A leucine lies exposed on a β-strand of this Actinomycetota thioesterase, a greasy spot on a sheet that also carries arginines and acidic side chains. An 88-residue minibinder was modelled against that surface and edited step by step. Every structure and binding outcome here was computed rather than measured.

Target: MIETASVTHVVTADDTALALGSGDLEVLATPRVLAWIEEATCAALDLQPGQTSVGTRVDLEHLAASPVGAEVTATATVLLTDGRLVRFQVVAQDASGTLLASGEVRRVVVDRERFLSRITPVGD

Starting binder: VTDAEADAGLSKKEKDERHIQRGFIRSFIEIAEELLERAKRKGKKDLIKTINEYLPIFRRTLREVGKYNPDDVYKFMYKVAQKIADQL

Predicted structure:
Amino acid sequence: MIETASVTHVVTADDTALALGSGDLEVLATPRVLAWIEEATCAALDLQPGQTSVGTRVDLEHLAASPVGAEVTATATVLLTDGRLVRFQVVAQDASGTLLASGEVRRVVVDRERFLSRITPVGD
Amino acid sequence: VTDAEADAGLSKKEKDERHIQRGFIRSFIEIAEELLERAKRKGKKDLIKTINEYLPIFRRTLREVGKYNPDDVYKFMYKVAQKIADQL
């Protein structure tokens, strides 16, 4: 079975490179495209209670600009599951089907409590 | 023949669809190459044989994007991916 998920968002002023500080144009920011792509990768996983996933590698082309008001759909499709490592093909497209971004994302499925226990709190 | 030469005369939508398909095939080739190296280190002879059988086919499929029905290509690639995953 092919495991895939999509999420759709409309670009707002808060999603722009200007707003996020990743550039100075009022167009959809690359980091925001990645966030929506990762949302899709999370939606494509069937996690058990107590599990979560963390992104570990991103290889992304951001191929076209999108204005505020554009509808963007991010889609993630599982390429292979290798133990706890899941590798995804990812794309983002506008309402016309124009390719906005494409690439590969890796996520690792982990136990939530165990993962958090390994993180040293700041100021302790 | 370059991707630009193969795609000459196609609409933007058709070029985008080919770009997605080539990306998928390239990603899987990279996965298979990584798993081949791991299989060699672990002495997994059946997995080595499987990957060596299909890698040349994947590389040819990448060069020939546009020649075959995309759904048939995806079905084939996922079938091989499942066979590889079962041998891990």

The binder's second helix initially ran across the target's Leu99, Val91 and that leucine, Leu79, while its fourth helix reached the target's Ile2. Each variant was built on the template, meaning the best design so far.

The first edit, Leu88Ala, shortened the binder's terminal residue, which had rested against the target's Asp82. It was a predicted gain for binding and entered the template. Ala88 made no lasting contact, but binder Ser27 gained a hydrogen bond to target Glu104, and binder Tyr74 met target Ile2 and Thr77. Trimming the end may have let the helices resettle.

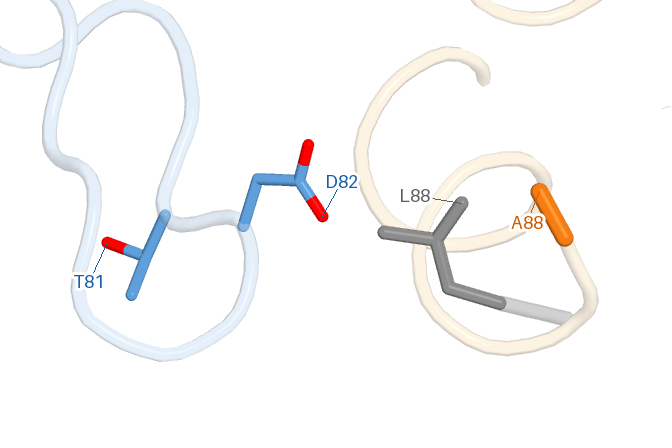
Leu88Ala near target Thr81 and Asp82, with the old side chain gray, the new one orange and target residues blue. Each close-up shows one of several predicted models, with close polar atoms joined by dashes; only those that persist from model to model count as bonds in the text.

Asp16Ala/Ala85Lys replaced an aspartate hydrogen-bonded to the backbone of target Leu99 and an alanine touching target Leu80. This variant was predicted to underperform the template by a wide margin. Lys85 bonded to the backbone of target Thr81, but Ala16 only grazed the surface. Losing the aspartate's bond may have mattered, though neither edit was tested alone.

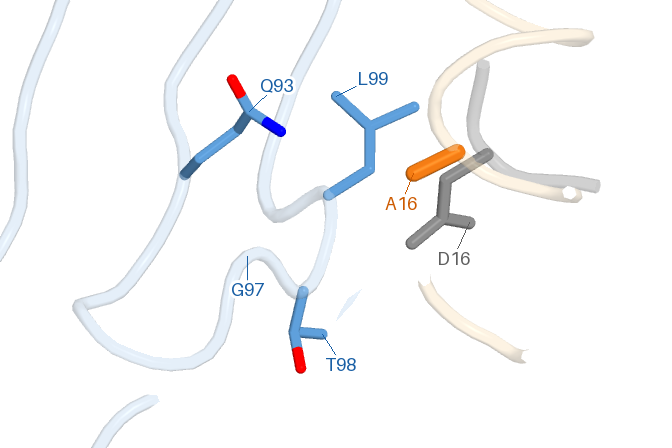
Asp16Ala beside target Gln93, Gly97, Thr98 and Leu99.

Ile31Trp/Arg38Tyr changed an isoleucine nestled among target Leu79, Leu80 and Arg87, and an arginine paired with target Asp82. The edits made a far poorer predicted binder than the template. Trp31 kept only Leu80 and Tyr38 held nothing, suggesting the combined cost of a worse fit and a broken salt bridge.

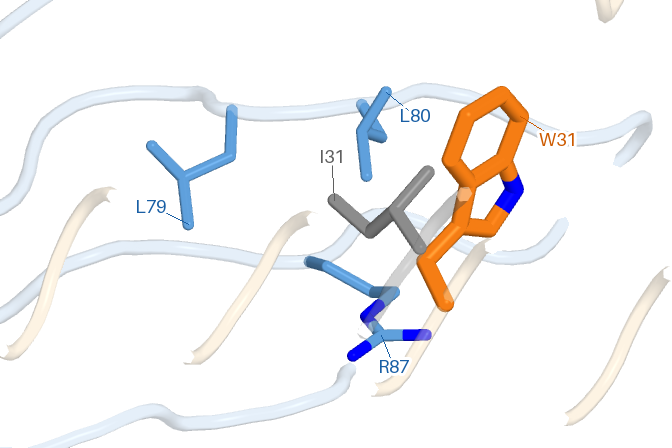
Ile31Trp with target Leu79, Leu80 and Arg87.

Tyr78Trp/Ala81Val enlarged two fourth-helix residues, the first lying on target Leu79 and the second brushing target Leu80. Computed binding was better than the template's, and both edits were kept. Trp78 stayed on Leu79, while Val81 skimmed both leucines. Extra hydrophobic surface may have helped, but the contacts offer little explanation.

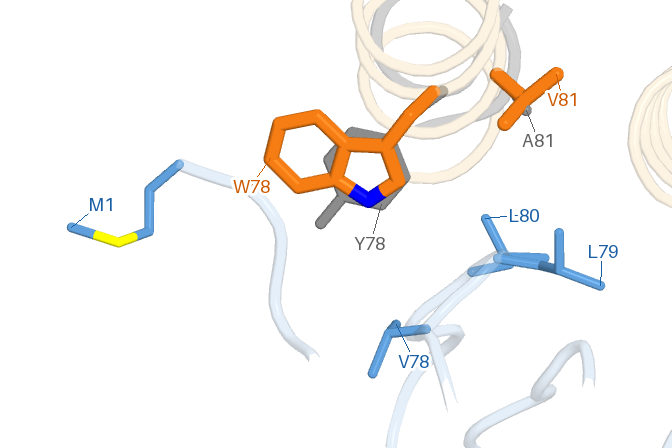
Tyr78Trp/Ala81Val near target Val78, Leu79 and Leu80.

Gly23Tyr put a ring where glycine had just reached target Gln89. The edit was a large loss for predicted binding. Tyr23 pressed on target Gly103 and bonded to the backbone of neighbouring Glu104. Those added contacts do not explain the loss; perhaps the helix sat too close to accommodate a ring comfortably.

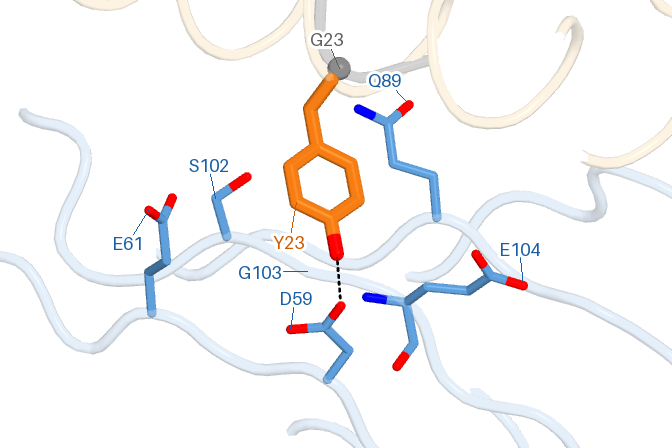
Gly23Tyr among target Gln89, Gly103 and Glu104.

Glu30Lys reversed a negative charge close to the target's likewise negative Glu104. The variant roughly matched the template in modelled binding and was set aside. Lys30 formed a salt bridge with Glu104 but approached target Arg87 and Arg106, apparently trading one repulsion for another.

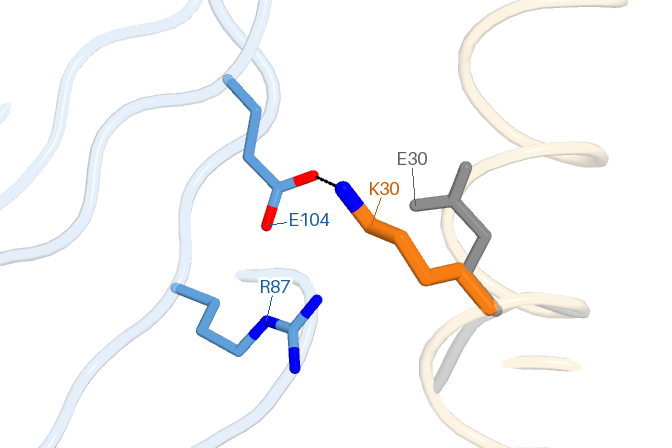
Glu30Lys with target Arg87 and Glu104.

Asp16Gln altered the residue bonded to the backbone of target Leu99. Relative to the template, it made a poorer predicted binder. Gln16 kept that bond and also touched target Thr98, but binder His19 lost its hydrogen bond to target Glu61. The shorter, charged aspartate may position this end of the helix better.

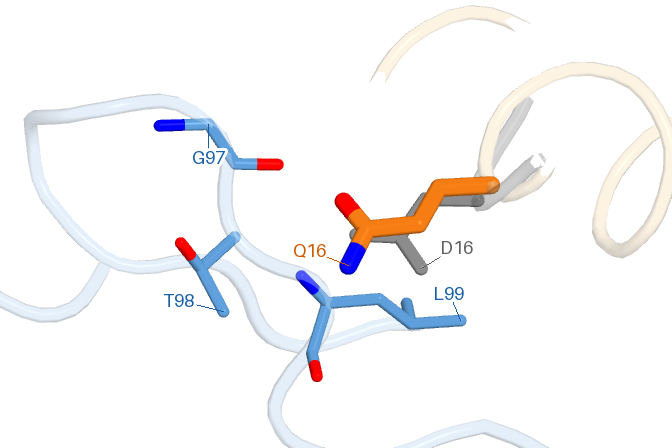
Asp16Gln beside target Gly97, Thr98 and Leu99.

Phe28Met swapped a ring lying on target Leu79 for a flexible chain. Expected binding was on par with that of the template, which stayed unchanged. Met28 covered the same leucine, suggesting that this contact need not be aromatic.

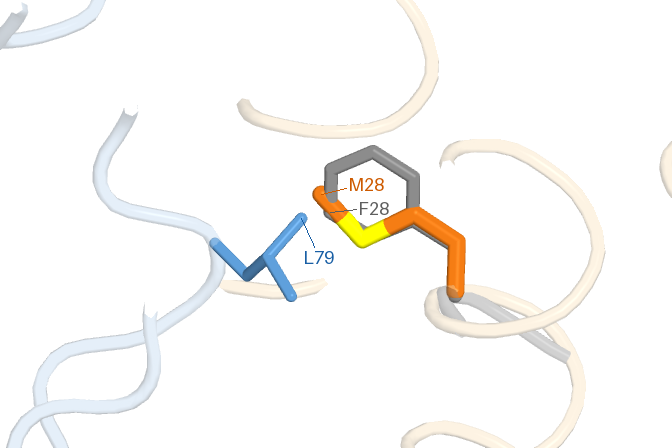
Phe28Met next to target Leu79.

Phe24Met/Trp78Tyr replaced a phenylalanine against target Gln89 and a tryptophan on target Leu79, restoring the original tyrosine there. The pair was a computed gain for binding and became the template. Met24 reached both Gln89 and Leu79, while Tyr78 retained Leu79. Pliable methionine may fit the sheet better, although the credit cannot be divided.

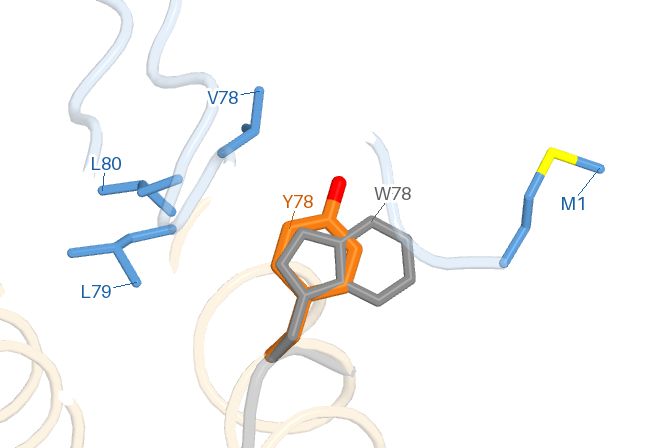
Trp78Tyr near target Val78, Leu79 and Leu80.

Ile20Tyr/Met24Tyr changed that methionine and an isoleucine that lay on target Val91 and Leu99, its backbone bonded to target Gln89. In prediction, this variant fell far short of the template. Tyr20 lost Leu99 and the hydrogen bond, and both Tyr24 and binder Ile31 lost target Leu79. Two rigid rings were probably too bulky here.

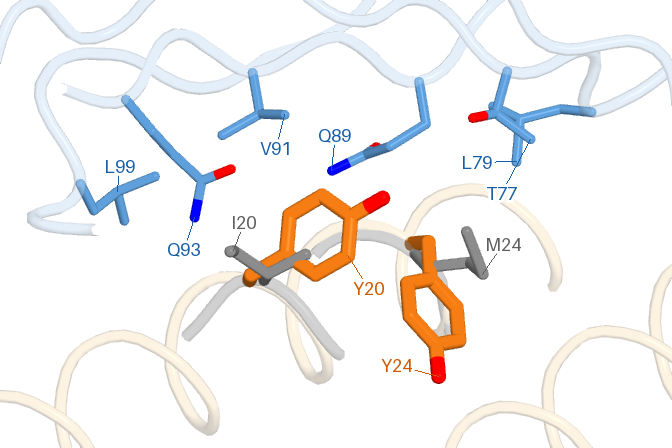
Ile20Tyr/Met24Tyr with target Leu79, Gln89, Val91 and Leu99.

Phe28Asp/Asp71Glu altered the ring on target Leu79 and an aspartate with no stable partner. The edits made a weaker predicted binder than the template. Glu71 reached target Ile2, but Asp28 scarcely met Leu79. A short, charged group is a poor cover for leucine, which plausibly contributed.

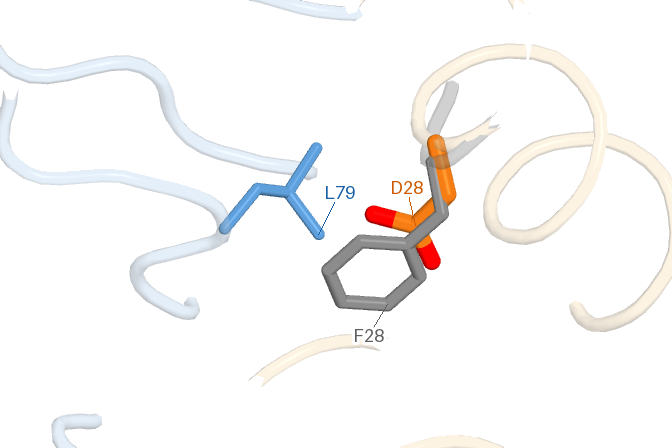
Phe28Asp next to target Leu79.

His19Tyr/Ile31Trp replaced a histidine that bonded to target Glu61 and touched Leu99, along with the isoleucine among target Leu79, Leu80 and Arg87. Modelled binding was much worse than the template's. Tyr19 kept its bond and added target Leu63 and Ser102, whereas Trp31 again held only Leu80. Tryptophan is the likelier culprit, though it was never tested alone.

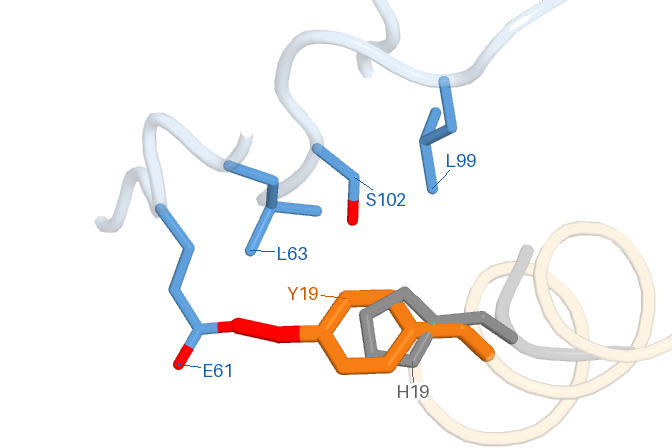
His19Tyr among target Glu61, Leu63, Leu99 and Ser102.

Glu34Asp shortened an acid bridging target Arg87 and Arg106. The edit was about neutral for predicted binding and was not kept. Asp34 paired with Arg87 alone, so reaching both arginines appears unnecessary.

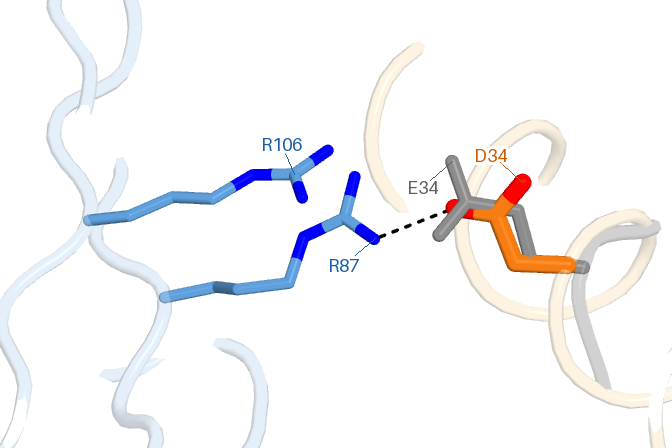
Glu34Asp with target Arg87 and Arg106.

Glu30Asp/Asp71Phe changed a glutamate, by now paired with target Arg87 though still near Glu104, and the unpartnered aspartate. The variant was predicted to bind about as well as the template, which stood. Asp30 lost regular contact, while Phe71 leaned on target Ile2. The effects may have been small or may have cancelled.

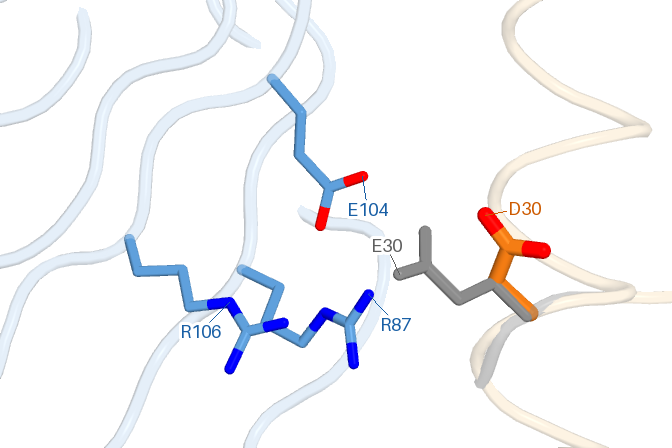
Glu30Asp near target Arg87, Glu104 and Arg106.

Glu30Val removed that glutamate's charge from between target Arg87 and Glu104. It made an essentially equivalent binder in prediction and was not adopted. Val30 only brushed Arg87, and binder Glu34 lost its bridge to target Arg106. Attraction and repulsion probably come close to balancing at this spot.

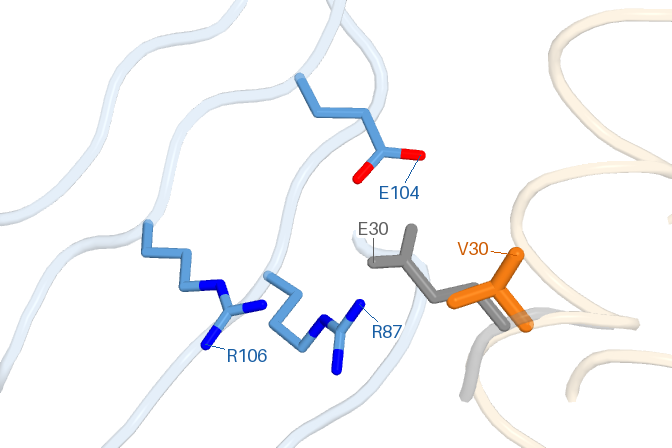
Glu30Val near target Arg87, Glu104 and Arg106.

Ser27Val replaced a serine hydrogen-bonded to target Glu104. Computed binding was level with the template's, so serine stayed. Val27 nestled against target Leu79 and Glu104, and that packing may have compensated for the missing bond.

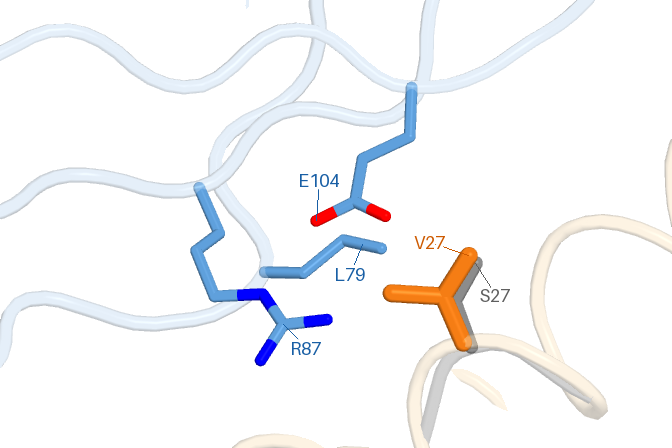
Ser27Val with target Leu79, Arg87 and Glu104.

The best design carried Phe24Met/Ala81Val/Leu88Ala, with position 78 back at tyrosine. It was predicted to bind far better than the starting binder, through a confidently modelled interface.

Final binder: VTDAEADAGLSKKEKDERHIQRGMIRSFIEIAEELLERAKRKGKKDLIKTINEYLPIFRRTLREVGKYNPDDVYKFMYKVVQKIADQA

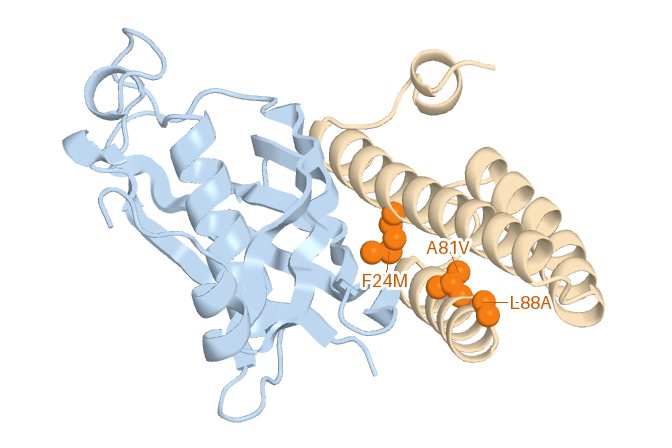
The final complex, with the target pale blue, the binder pale orange and the side chains of Phe24Met/Ala81Val/Leu88Ala as orange spheres.

Overall, the predictions favored a binder that surrounds the target's Leu79 with hydrophobic side chains: methionine at binder position 24, phenylalanine or methionine at 28, isoleucine at 31 and an aromatic ring at 78. Binder Ile20 extended that cover to target Val91 and Leu99, while alanine did better than leucine at the terminus.

Around this core, the favored design held polar anchors, from binder Asp16 to the target's Leu99 backbone, binder His19 to target Glu61, an acid at binder position 34 to target Arg87, and binder Arg38 to target Asp82. Binder position 27 accepted serine or valine, and 30 accepted either charge or none. The predictions argued against replacing binder Asp16 or putting a large ring at Gly23. On the less certain evidence of paired edits, they also argued against tyrosines at 20 and 24, tryptophan at 31 and an acid at 28.